# Designing a minibinder against a SlyX homolog

The target is the SlyX homolog protein from Gammaproteobacteria.

Target sequence: MTEDRFIDLETRLAYQDESIRSLSDTLARQQKRIDQLESLVRQLLDRVKSMNEPVYKGTPADEIPPHY

Starting binder sequence: SDEEELKELVKEIIEILIKIIKILEKTAAKLIELYKNLIKKDKKLRKQIKRLLKSIIVDIELAKEFKDLADELKEEIEEVIEDKDELKEEFDNA

Computed backbone of the complex, before any changes:
Amino acid sequence: MTEDRFIDLETRLAYQDESIRSLSDTLARQQKRIDQLESLVRQLLDRVKSMNEPVYKGTPADEIPPHY
Amino acid sequence: SDEEELKELVKEIIEILIKIIKILEKTAAKLIELYKNLIKKDKKLRKQIKRLLKSIIVDIELAKEFKDLADELKEEIEEVIEDKDELKEEFDNA
């Protein structure tokens, strides 16, 4: 094994290790973005439901006559 | 109108989810290529790549589910906008 072959192999191994770290970091960033977007989508769903419902019922027994 | 602003926000969320899915698919492709070309026959490294690929598959499915939900939300907002426009047109034409 020549010295040049040894240096080339070590360089390629280091590149592969760094590539895995970089790809793992990318995945972690996207997982965090997905979690943040889930929270936002759920908030928006609630707001759209409010636009479509005319009255939010409290309890069935709370039929109150006109204010006296 | 508040509904138009909400619609634009939902459209932006959809665009972000599409970009996330593309990034995840690209990351998976790079991991698969790295797995095929590994110089080192290290069981730990191969196991780590497999674990990352499994995690990516889950994340892609989640992002697609949220995109589908956001698409439905956009349609509901569009229906509200359309209903308000119809009601206004009926009032103006009376």

All structures and outcomes here come from computer prediction, and none from experiment.

1. How do I49T and L52Y, in the binder's second helix, compare with the starting design, our first reference? They are expected to reduce affinity sharply. In the reference, I49 rests against target I20 and L52 against target S24, but the variant has no reliable binding pose. Threonine offers less nonpolar surface and tyrosine needs more room, so either could spoil the fit.

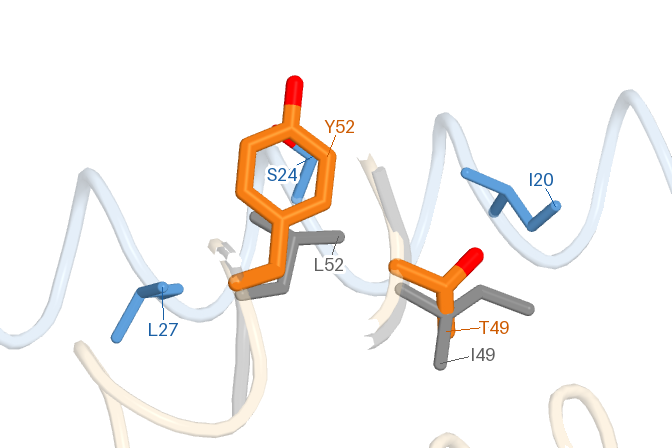
I49T and L52Y near target I20, S24 and L27, with the variant laid onto the earlier pose, old side chains gray, new ones orange and target residues blue. These views use one predicted model apiece and draw its polar contacts as dashes; the description keeps to bonds found in a majority of the models.

2. What happens with I20S and L24K in the first helix? A large drop in affinity is predicted. Binder I20 ordinarily packs against target R33 and I34, and binder L24 against target Q30. Making one small and polar and the other charged probably breaks up the hydrophobic face, and no convincing complex emerges.

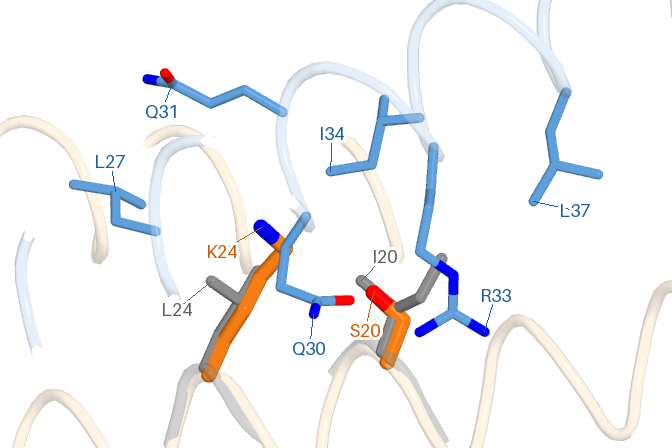
I20S and L24K laid onto the earlier pose, near target Q30, R33, I34 and L37.

3. What do S55T and I56F do in the second helix? The pair is expected to reduce affinity greatly. Binder S55 hydrogen-bonds to target Q31 in the reference, while I56 lies against target L27. Threonine keeps the hydroxyl, but both mutations add bulk, which may be why the variant cannot be placed with confidence.

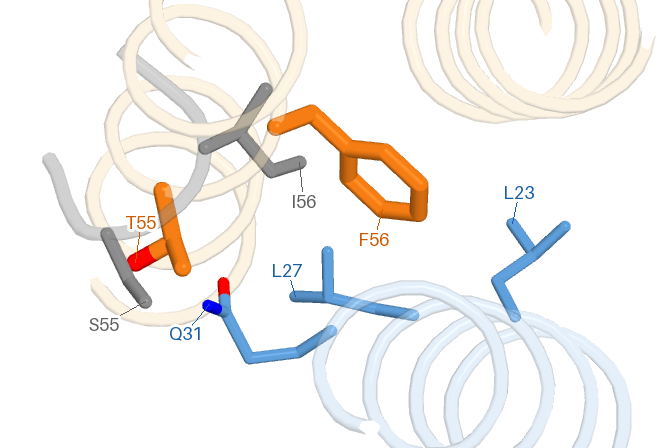
S55T and I56F with target L23, L27 and Q31.

4. Where does the design stand with I23T in the first helix and L38H in the connecting loop? Predicted affinity is essentially unchanged, and the reference stays. The binder, however, adopts a different pose. I23 packs against target Q30, whereas T23 only grazes target E38, and binder position 38 trades a faint touch on target Q16 for one on N52. The tie therefore says little about what the original pose tolerates.

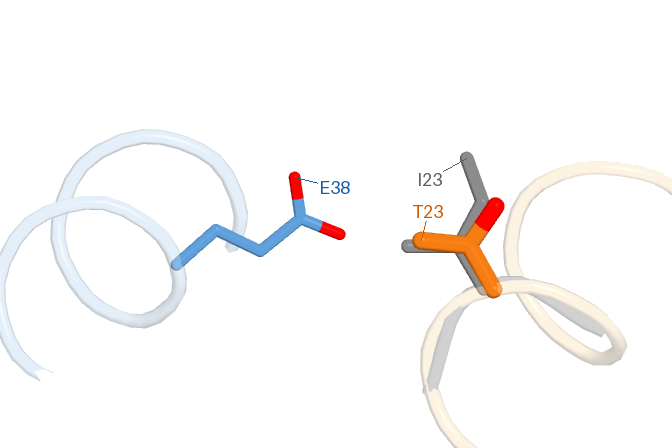
I23T near target E38, with the old binder laid onto the new pose.

5. What follows from L9Y in the first helix and L69E in the second? Affinity is expected to fall steeply, and the pose becomes uncertain. The original leucines meet target L44 and V41, respectively. A large ring might crowd this nonpolar patch, and a carboxylate would be costly to bury there.

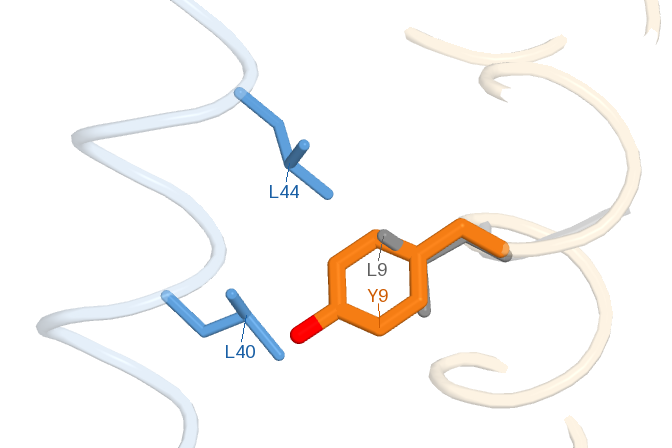
L9Y laid onto the earlier pose, beside target L40 and L44.

6. How does the binder respond to I39V in the loop and L73W in the second helix? These mutations are expected to reduce affinity severely, leaving no dependable pose. Binder I39 reaches target L9, R12, L13 and Q16, while binder L73 sits among target L44, L45 and V48. Valine removes only one carbon, so the bulky tryptophan is the likelier culprit, though the step does not separate them.

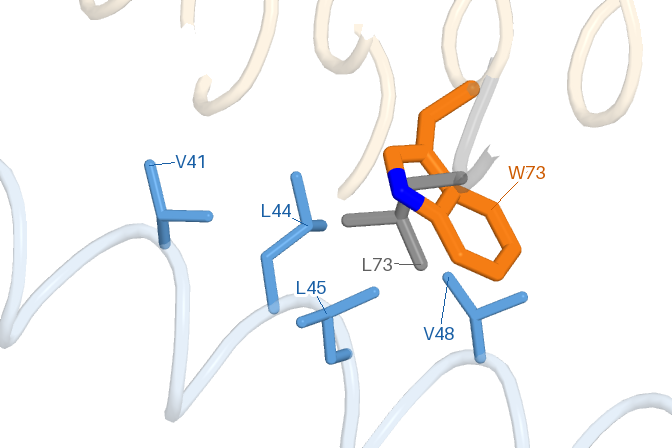
L73W with target V41, L44, L45 and V48.

7. What is the effect of E12K and I13A, neighbors in the first helix? Together they are expected to enhance affinity, and the variant becomes the reference. Binder position 12 makes no consistent target contact with either charge. I13 packs against target L37 and L40, which A13 merely brushes, but binder V10 now meets target L44 and binder A63 meets target I34. The smaller side chain may let the helices settle closer, although the charge reversal could also contribute.

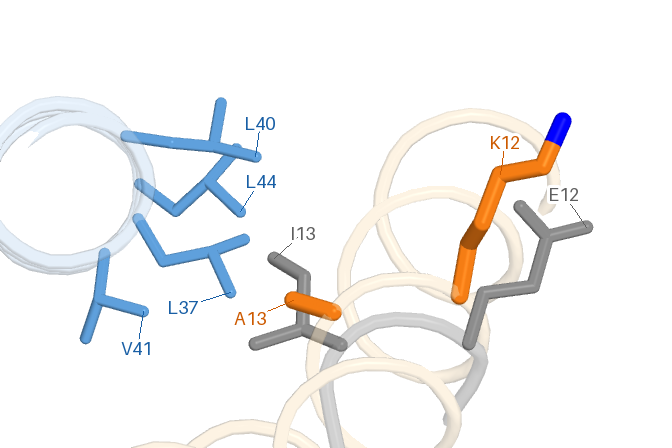
E12K and I13A with target L37, L40, V41 and L44.

8. How do L9F and N37Q, toward opposite ends of the first helix, fare? The prediction is much weaker binding, without a trustworthy pose. In the reference, binder L9 contacts target L44, and N37 forms a hydrogen bond involving the backbone with target Q16. Glutamine's extra length could disturb that geometry, while phenylalanine places a ring at position 9, as tyrosine does in step 5.

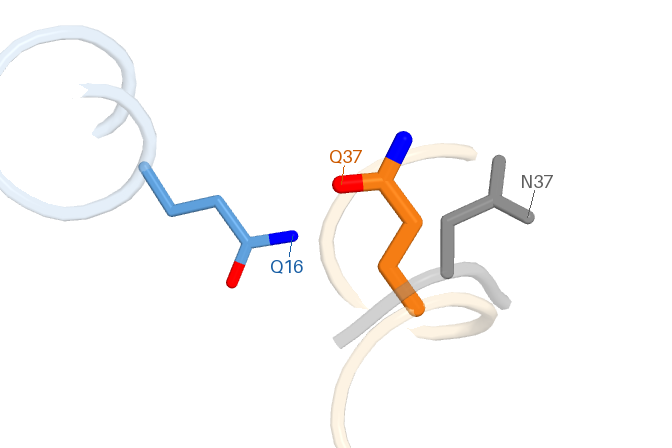
N37Q laid onto the earlier pose, next to target Q16.

9. What comes of E25R in the first helix with F66Y in the second? They are expected to reduce affinity heavily, and the complex is no longer confidently modelled. Binder E25 has no steady partner on the target, whereas F66 packs against target I34 and E38. Tyrosine's hydroxyl may fit poorly there, or the charge reversal may unsettle the binder itself; the contacts cannot decide.

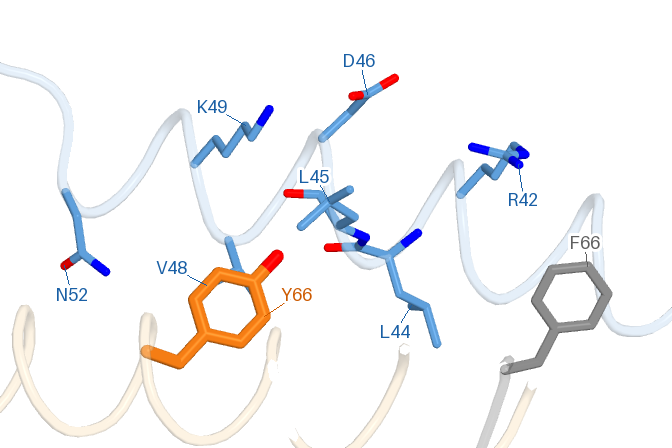
F66Y laid onto the earlier pose, with target residues including L44, L45 and V48.

10. What about L34I, late in the first helix, with I39S in the loop? A major loss of affinity is expected, and no clear pose remains. Binder L34 lies against target Q16 and I20. Binder I39 covers target L9, R12, L13 and Q16, with a backbone hydrogen bond to Q16. Serine gives up that nonpolar coverage, and isoleucine branches nearer the backbone than leucine, so either may matter.

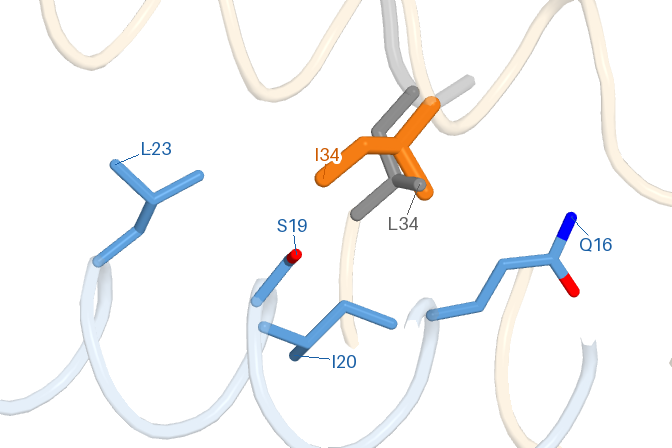
L34I with target Q16, S19, I20 and L23.

11. How does L9F behave when paired with L24M, also in the first helix? This combination is expected to reduce affinity drastically. The leucines contact target L44 and Q30, respectively, while the variant finds no credible pose. Every variant with a ring at binder position 9 shares this result, which suggests limited room there, although each carries a second mutation.

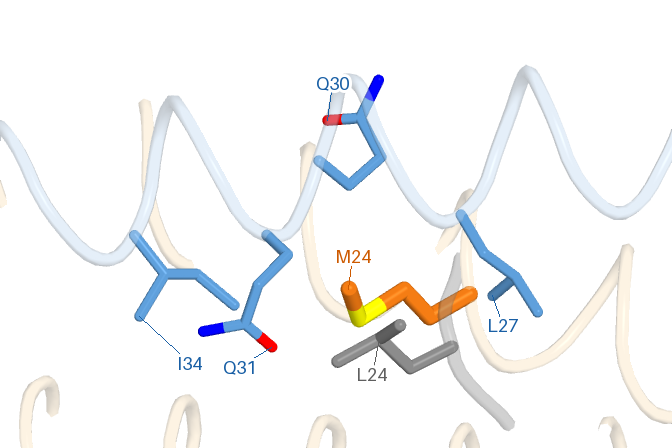
L24M with target L27, Q30, Q31 and I34.

12. What results from K30R in the first helix and L38I in the loop? Predicted affinity declines. Binder R30 packs against target L23 just as lysine does, and binder position 38 still only skims target Q16. The visible change is next door, where binder I39 loses its packing with target R12 and Q16 and its backbone hydrogen bond to Q16. These conservative substitutions may be shifting the loop.

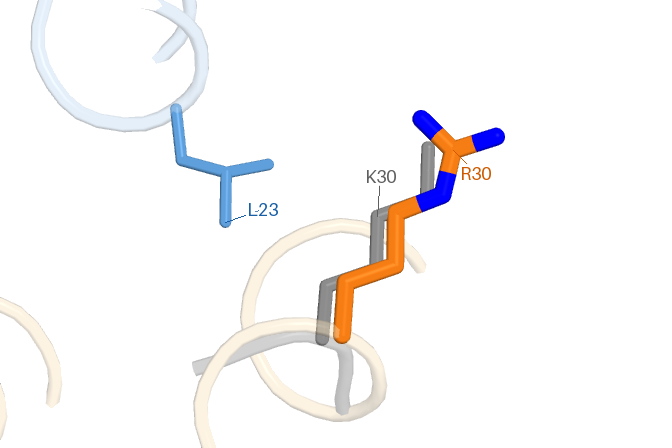
K30R beside target L23.

13. What do L45K and L73A, both in the second helix, bring? They are expected to enhance affinity, giving a new reference. Binder L45 contacts target I20; K45 keeps that contact, extends to target Q16 and D17, and forms a salt bridge with D17. Lysine plausibly suits this spot because its carbon chain covers nonpolar surface while its charged tip reaches the acid. Meanwhile, A73 retains only a light touch on target L45 and V48, binder L34 gains target S19, and binder I39 loses several interactions. The salt bridge is an appealing explanation, but neither mutation is tested alone.

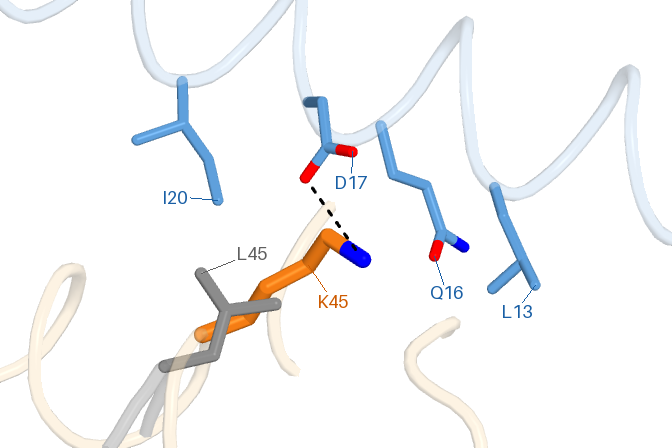
L45K with target L13, Q16, D17 and I20.

14. How do L34Y in the first helix and I49M in the second compare? Binding is predicted to be far weaker, with no well-defined pose. Both original residues pack against target I20, and binder L34 also meets target Q16 and S19. Reshaping two side chains around the same target residue may disrupt a close fit.

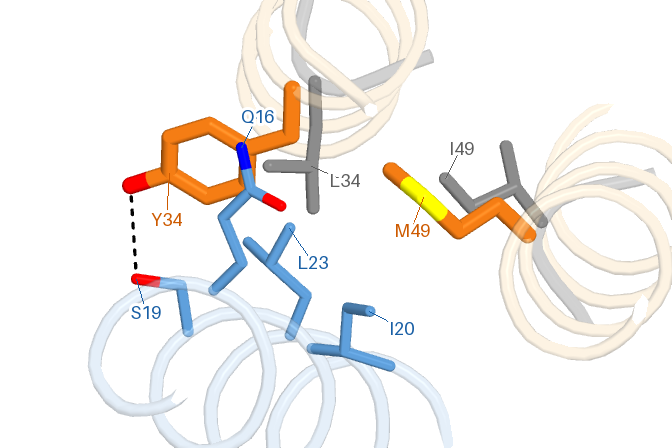
L34Y and I49M with target Q16, S19, I20 and L23.

15. What happens when the second helix takes D59P and E76D? The mutations are expected to reduce affinity. Binder D59 hydrogen-bonds to target Q31 and packs against Q31 and I34; proline keeps only the Q31 packing and also tends to distort helices. The shorter D76 hardly reaches target V48, against which E76 packs. Binder I39 and K45 pick up interactions with target L13, apparently too little to compensate, and K45 loses target Q16.

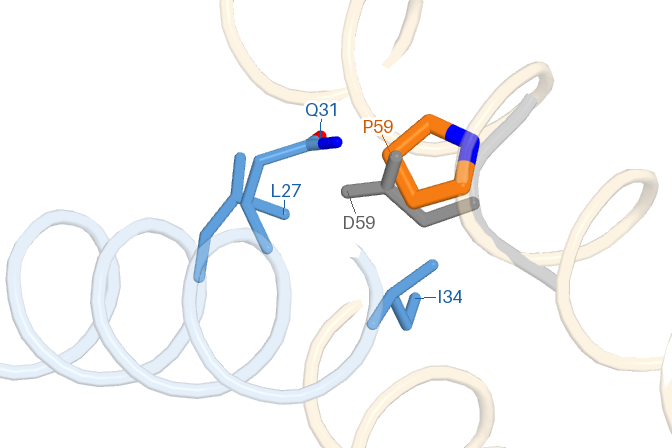
D59P with target L27, Q31 and I34.

16. What does L24M do alongside L17V in the first helix? Affinity is expected to decrease, for reasons the contacts do not reveal. Binder V17 still meets target L37, M24 adds target I34 to Q30, and binder I39 and Q48 gain target L13 and I20, respectively. Valine's weaker preference for helices is one possibility. The milder loss here also points toward L9F as an important factor in step 11, though the references differ.

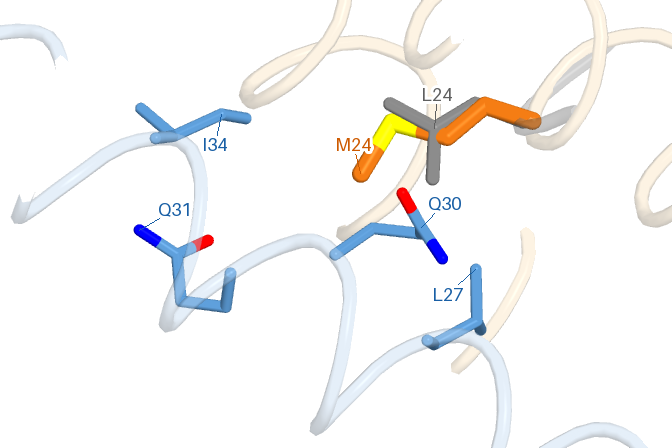
L24M alongside target L27, Q30, Q31 and I34.

17. How do A13M and L34F, both in the first helix, turn out? They are expected to reduce affinity by a wide margin. Binder M13 packs against target L40, V41 and L44, where alanine makes only glancing contact, and F34 trades target Q16 for L23. Binder L69 gains target V41, but binder L6 loses target V48, binder L9 loses target L44, and the hydrogen bond from binder N37 to target Q16 disappears. The larger side chains may prop the helices apart.

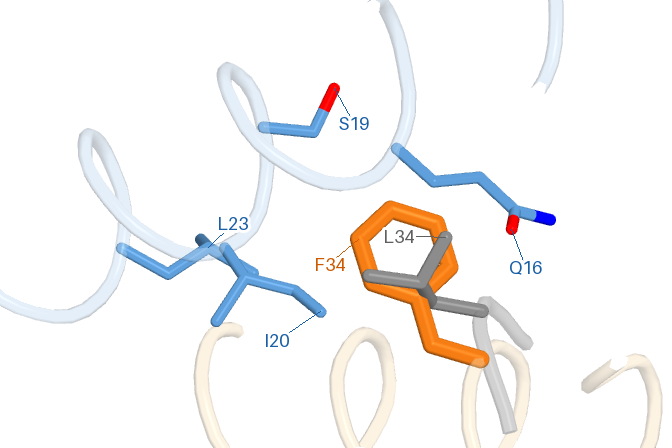
L34F with target Q16, S19, I20 and L23.

18. What is the outcome of I16A in the first helix with V80K in the second? The pair is expected to enhance affinity and is carried forward. Binder A16 still contacts target L37 despite its smaller size. K80 preserves valine's packing against target M51 and adds a hydrogen bond to that residue's backbone. The new bond may help, as may alanine's strong preference for helices, but their shares are unknown.

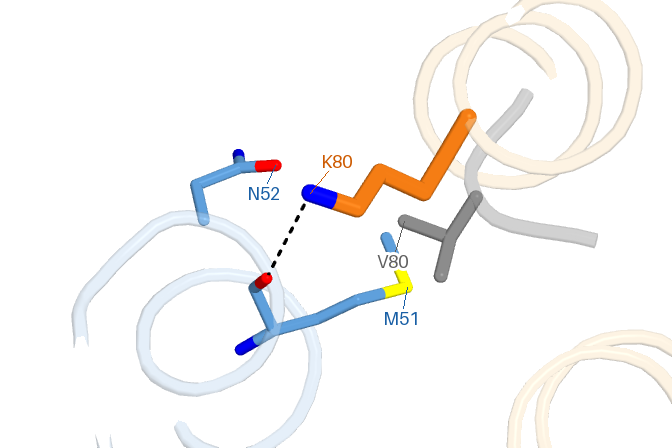
V80K with target M51 and N52.

The design from step 18 is the best overall, with far higher predicted affinity than the start and a confidently modelled interface. It carries E12K, I13A, I16A, L45K, L73A and V80K.

Final binder sequence: SDEEELKELVKKAIEALIKIIKILEKTAAKLIELYKNLIKKDKKKRKQIKRLLKSIIVDIELAKEFKDLADEAKEEIEEKIEDKDELKEEFDNA

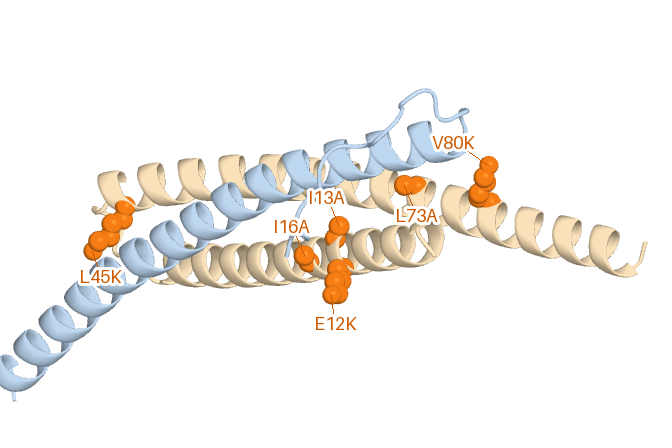
The whole final complex, with the target pale blue, the binder pale orange and side chains that differ from the start as orange spheres.

What, then, does this target want? The predictions favor two binder helices laying closely fitted, mostly aliphatic side chains along its helix. Binder L9 and V10 cover target L44, L17 covers target L37, and I20 and F66 meet target I34. Binder L31, I49 and I56 cover target L23, I20 and L27, respectively, while L34 fits against target Q16 and S19. Alanine at binder positions 13, 16 and 73 accompanies the predicted gains, so filling every site with a large residue appears unnecessary.

Polar groups are favored where they have partners: binder N37 with target Q16, S55 and D59 with target Q31, and lysines at binder positions 45 and 80 with target D17 and the M51 backbone.

The predictions disfavor new aromatic rings at binder positions 9, 34, 52, 56 and 73, polar replacements at 20, 24, 49 and 69, and proline at 59. Because all mutations come in pairs, these are patterns rather than verdicts on single residues. Overall, the favored binder has a snug nonpolar face without excess bulk, with a lysine reaching a polar partner near each end.